The target is a DUF4160 domain-containing protein from Chitinophagaceae.

Target sequence: MPTLHLFEGIKVEVYSRDHLPPHVHVRYGGDEALLEIQSGAILAGHLPVSVLRKCRKWMKEDGITAWLLQNFYVLNPGLKK

Starting nanobody, numbered sequentially along the chain: QVQLQESGGGLVQAGGSLRLSCVASGRTDSNNNSVWFRQAPGKERKFVAAINDRGTTYAESVKGRFTISRDNAKNTVHLQMNSLKPEDTAVYYCHSLFAGQNAAYWGKGTQVTVSS

A model of the two together, with the target as the first chain:
């Protein structure tokens, strides 16, 4: 699973052979959560509140949501359009 | 394994142009998503532009001034930067996701300095 971003001990990854809705895997220490790319909602797992806030802030930065969606569909080409 | 190497940076006056290149070497494939990020001193890396087989995306701050393109035969991604401003001063990094390897790589960066 390629790492798309690593900051402040937070690791953001995208998986192949995954499922909808489009999401990233976020790891921090021993914690992991799946965050929906477009909304930032937790689909599964858990992260400390401060980590979630940082991830959601980063994901909303100019161009990042679109870039994450592109990477998701590059690794999962059969899942959409 | 893949190595990415940026080139084409330098010092340029405001209003000028530069063309950056990012060459991939090693075990490469054609199905990738390539991106340019930039990092000003003391700041976080910021998205600039991305390209894959389905299209391109640009940060609002560079739309109309920068153009990303790629030459798959040469495993090279380019960033044409026109109408440069001092606020474009940064180290520019390329990043490429290679789906066939389930892996992504960063380049080492190239410095762009825009003087007023």

All structures and binding effects here are computed rather than measured, so read them as predictions.

The first mutant makes two changes in the binder's CDR1, N32Y and N33V, and its predicted affinity is improved. N33 hydrogen-bonds to target N71, whereas valine rests against target Q70, N71 and V74, a helical patch that may prefer a compact nonpolar partner. Y32 only grazes target V74, but neither change is tested alone, so the credit cannot be assigned. Both carry forward into the baseline, the best design so far.

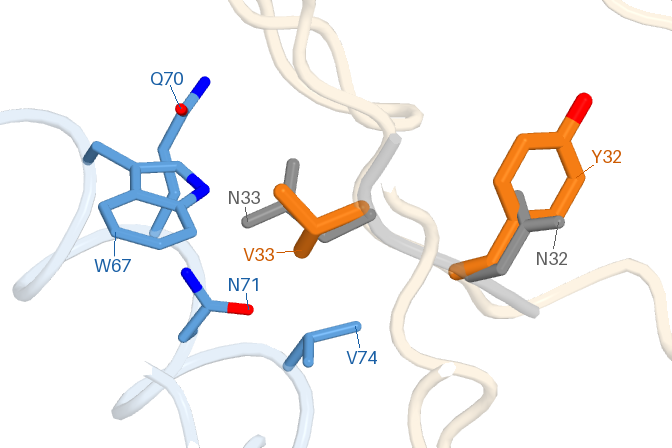
N33V and N32Y near target W67, Q70, N71 and V74, with old side chains in gray, new ones in orange and target residues in blue. The close-ups each come from a single predicted structure, whose polar contacts are dashed; the text goes by what most predictions agree on, which may be fewer bonds.

When L97Q is introduced in CDR3, the modeled complex is much weaker. Leucine sits against target P2, N71 and L75, while the glutamine mutant yields no reliable pose. A plausible reading is that this largely nonpolar site cannot repay an amide for the water it must shed. L97 stays.

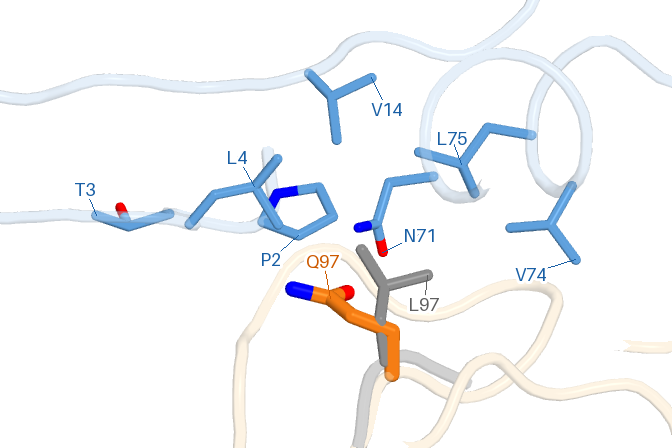
L97Q, laid onto the baseline's pose, with target P2, L4, N71, V74 and L75.

The way I read the prediction, G55D in CDR2 is a gain for binding. Glycine and aspartate both merely brush target Q70, so the contacts do not explain the improvement. D55 joins the baseline.

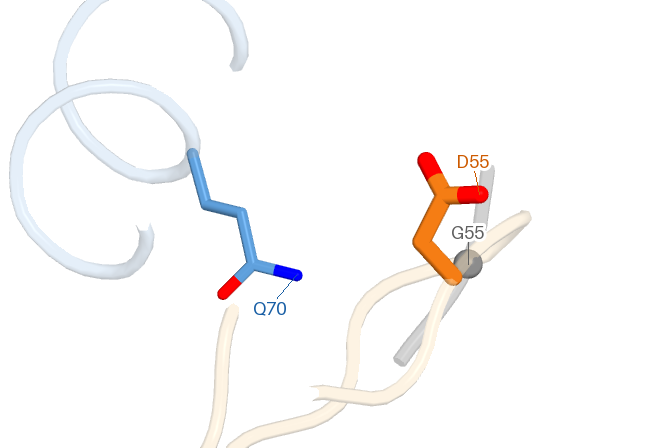
G55D beside target Q70.

Predicted affinity for T57R, also in CDR2, is severely compromised. Threonine lies against target A66, and arginine keeps that contact without adding another. A long, charged side chain may be costly beside a small nonpolar residue when it finds no acidic partner. The baseline keeps T57.

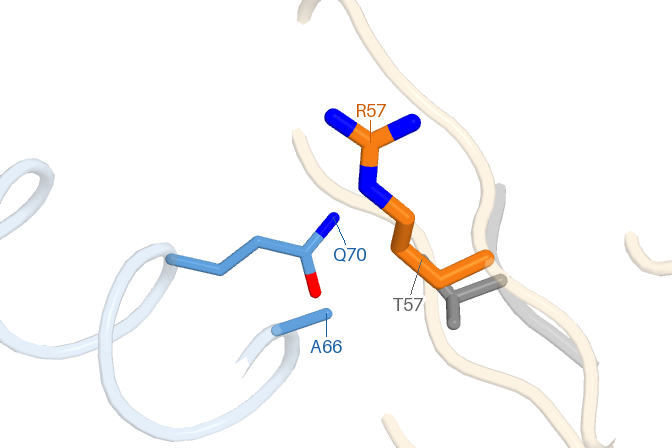
T57R beside target A66 and Q70.

With V35I in CDR1, the complex is predicted to be far weaker. Both side chains touch target W67, but in the mutant, binder F37 loses target I64 and binder F47 loses target W67. The extra methylene probably crowds a snug fit around the tryptophan and disturbs these framework contacts, showing how costly a conservative change can be. V35 stays.

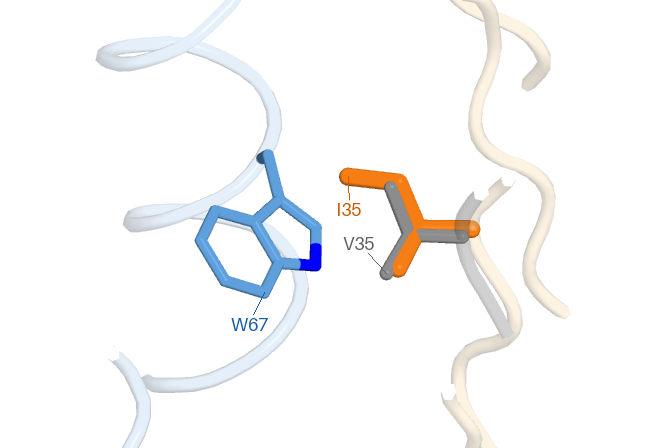
V35I beside target W67.

As I see it, V33P in CDR1 is a large predicted loss for binding. Proline retains valine's contacts with target Q70 and V74 but gives up target N71. New contacts elsewhere, from binder H95 to target W67 and binder L97 to target V74, do not compensate. Proline restricts the backbone and removes its amide hydrogen, so nonpolar character alone seems insufficient here. V33 stays.

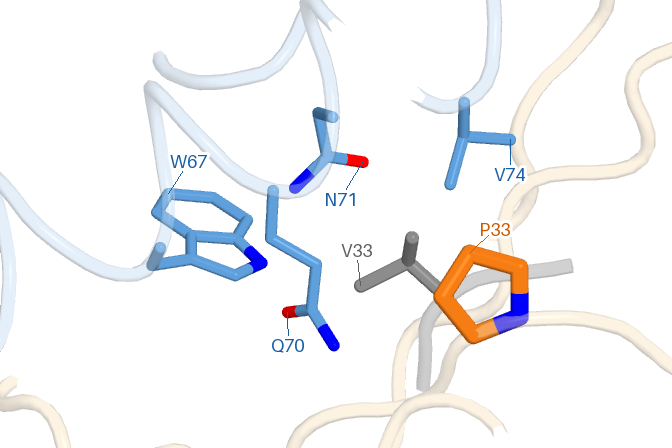
V33P with target W67, Q70, N71 and V74.

For V33Q, at the same position, computed affinity falls sharply. Glutamine hydrogen-bonds to target W67 and Q70 and still meets target V74, but it too lets go of target N71. Binder N52 also loses target Q70, and binder N102 loses target P2. Interface hydrogen bonds largely replace bonds to water, and these may be worth less than valine's close fit. The change is dropped.

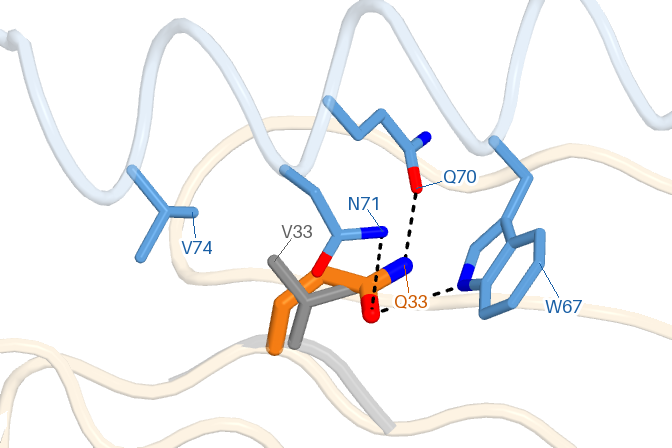
V33Q with target W67, Q70, N71 and V74.

When L97F is introduced in CDR3, the modeled complex is much weaker. The ring keeps target P2 and L75 and reaches target L4, but leucine's contact with target N71 disappears, and binder F37 separates from target I64. Together with L97Q, this suggests a site that selects for shape as well as hydrophobicity. Leucine remains.

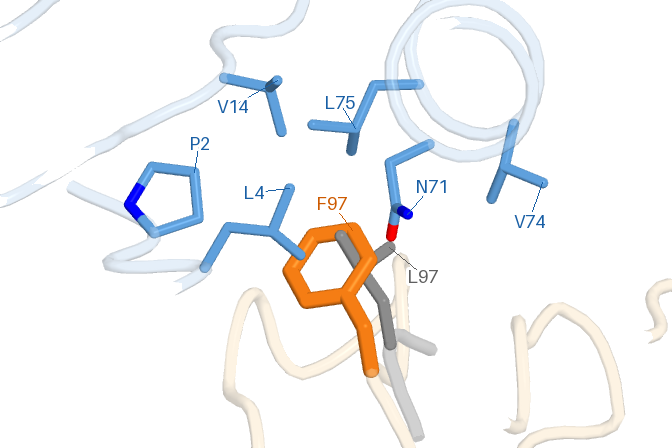
L97F among target P2, L4, V14, N71, V74 and L75.

I read A99F, further along CDR3, as a heavy loss for predicted binding. Alanine's methyl group rests on target V74, whereas the mutant cannot be placed on the target with confidence. There may be no room for a ring, though without a dependable structure that is a guess. A99 stays.

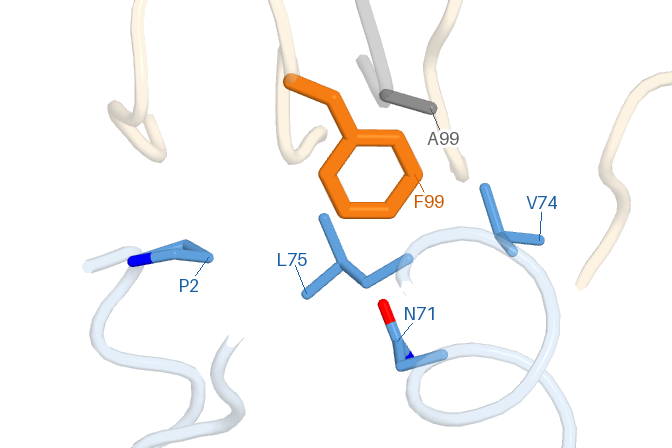
A99F near target P2, N71, V74 and L75.

Expected affinity for H95T in CDR3 is badly compromised. Histidine lightly touches target T3, L4 and W67; threonine makes no lasting contact, and binder F37 loses target I64. The imidazole may fill space or support its neighbors in a way the shorter side chain cannot, so a light contact need not mean a dispensable residue. H95 is kept.

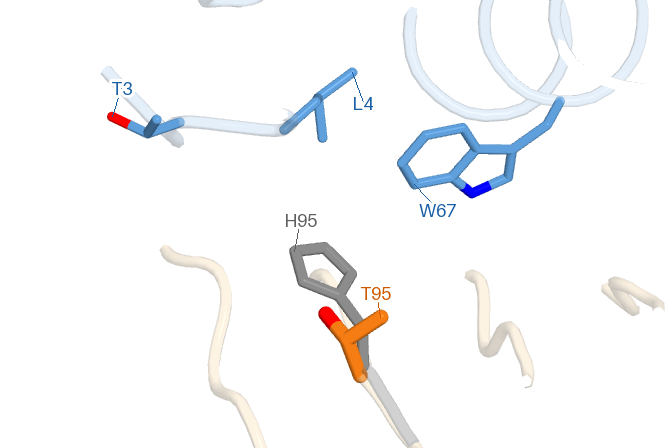
H95T near target T3, L4 and W67.

When T57Q and A59D enter CDR2 together, the predicted complex is far weaker. In the baseline, T57 meets target A66 and A59 skims target D62; the mutant has no trustworthy pose. Repulsion between the new aspartate and target D62 is plausible, as is a poor match between glutamine and target A66, but the effects cannot be separated. Neither change is kept.

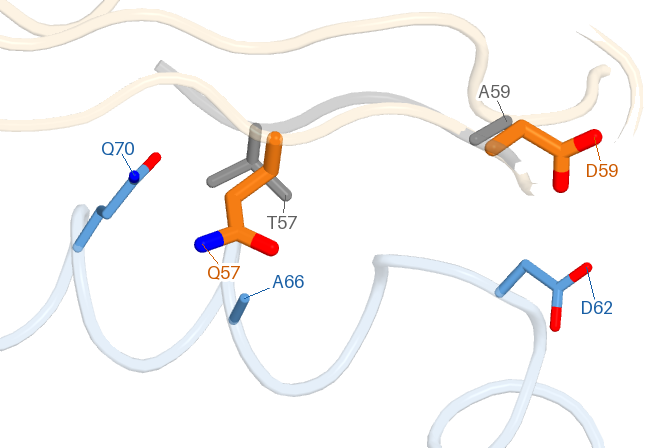
T57Q and A59D near target D62, A66 and Q70.

To my eye, T57I in CDR2 is a predicted gain for binding. Isoleucine preserves the contact with target A66 and also lies against target Q70. It branches at the beta carbon like threonine but carries an ethyl group in place of the hydroxyl, which probably covers this helix face better. I57 enters the baseline.

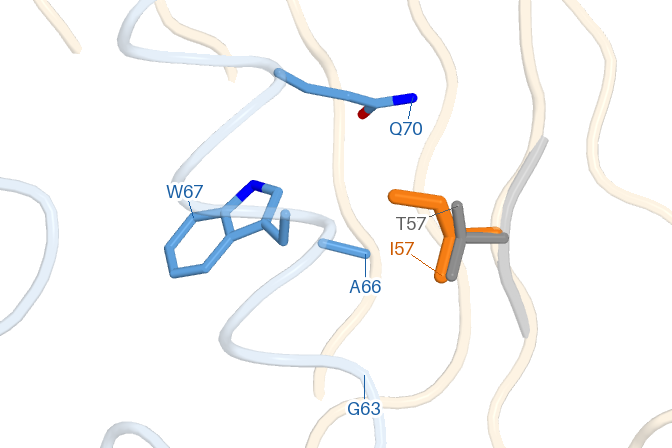
T57I with target G63, A66, W67 and Q70.

Predicted affinity for I57L in CDR2 with G100A in CDR3 is essentially unaltered. Leucine keeps target A66 and Q70 and adds target W67, while a backbone hydrogen bond that binder D55 makes to target Q70 in the baseline is lost. These effects may offset each other. Binder position 100 has no stable contact either way, and the baseline stands.

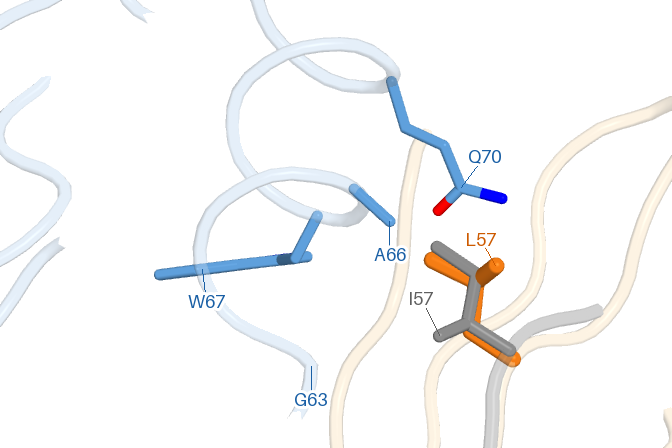
I57L with target G63, A66, W67 and Q70.

With N102Y in CDR3, the modeled complex is about as tight as before. Asparagine touches target P2, while tyrosine spreads across target M1, P2, Y15, S16 and L75 and hydrogen-bonds to the backbone of target S16. The contacts alone do not explain the lack of benefit; perhaps immobilizing the ring and the target's N-terminus costs what it earns. N102 stays.

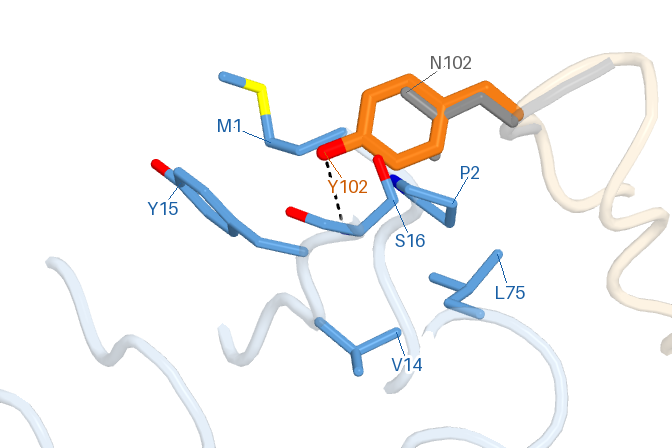
N102Y with target M1, P2, Y15, S16 and L75.

The way I see it, pairing I57L with A59R in CDR2 is a non-event for predicted binding. Leucine again adds target W67, and binder D55 again loses its backbone hydrogen bond to target Q70. Arginine, like alanine, hardly reaches target D62, so the opposite charges form no salt bridge. The baseline is unchanged.

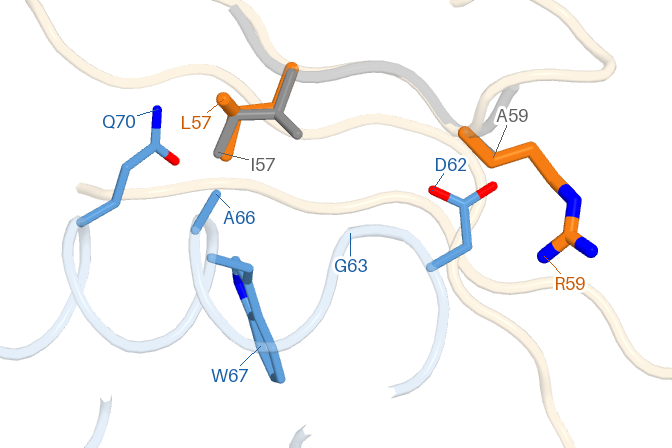
I57L and A59R near target D62, A66, W67 and Q70.

Computed affinity for Y32I with V33E, both in CDR1, is severely compromised. In the baseline, Y32 grazes target V74 and V33 covers target Q70, N71 and V74; the mutant finds no convincing pose. Burying a carboxylate at valine's site is a likely problem, although losing the tyrosine could contribute. Both changes are discarded.

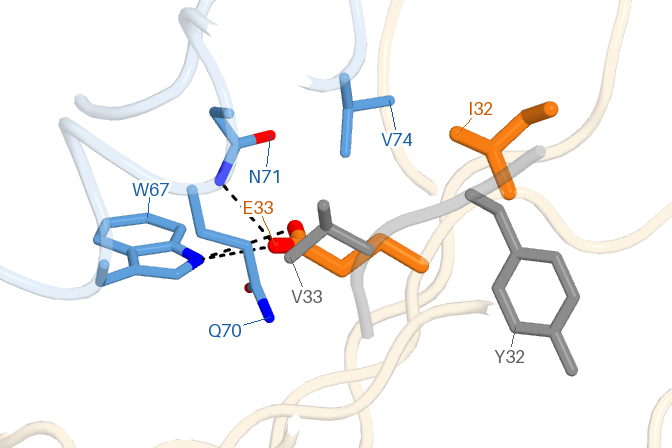
V33E and Y32I near target W67, Q70, N71 and V74.

When N31D in CDR1 and A50I in CDR2 are introduced, the predicted complex is much weaker. Binder position 31 only brushes target V74 in either form. Isoleucine adds target A66 to alanine's contact with target W67, but binder F47 loses that tryptophan, and binder N52 and D55 lose their packing and hydrogen bond, respectively, with target Q70. Crowding by I50 seems likely, though a cost from N31D cannot be excluded. Neither is kept.

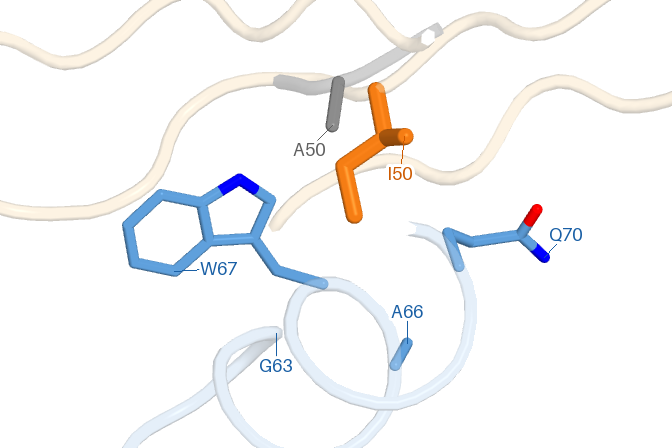
A50I with target G63, A66, W67 and Q70.

The best design overall carries N32Y, N33V, G55D and T57I. It is predicted to bind far better than the starting nanobody, and its interface is modeled with confidence.

Final sequence: QVQLQESGGGLVQAGGSLRLSCVASGRTDSNYVSVWFRQAPGKERKFVAAINDRDTIYAESVKGRFTISRDNAKNTVHLQMNSLKPEDTAVYYCHSLFAGQNAAYWGKGTQVTVSS

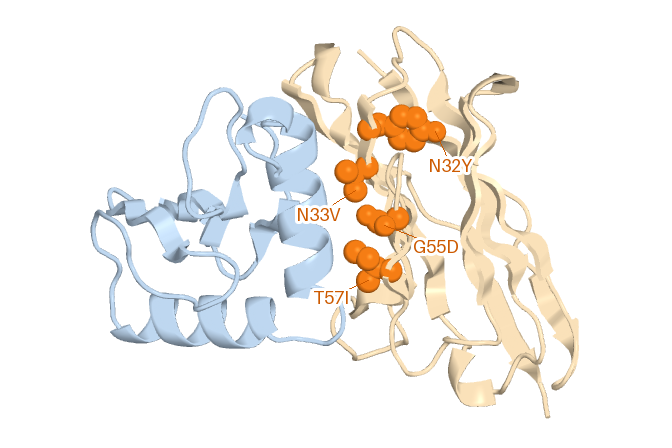
The final complex, with the target in pale blue, the binder in pale orange and side chains that differ from the start as orange spheres.

The predictions favor a binder that covers the target helix from I64 to L75 with closely fitted nonpolar side chains. Binder V35, F37, F47 and A50 surround target W67, with the small residues best left small. Binder position 33 favors valine, position 57 isoleucine or apparently leucine, position 97 leucine and position 99 alanine.

Polar contacts border this core. Binder K46 forms a salt bridge with target E61, binder H95 hydrogen-bonds to the backbone of target T3, and binder D55 and E60 make backbone hydrogen bonds with target Q70 and D62, respectively. Aspartate is favored over glycine at binder position 55, for reasons that remain unclear.

On the binder, the predictions argue against extra bulk at positions 35, 97, 99 and probably 50, against long polar or charged side chains at 33, 57 and 97, and against proline at 33 or threonine at 95. They give little reward for added contacts as such, especially when the existing fit against target I64, W67 and N71 is disturbed.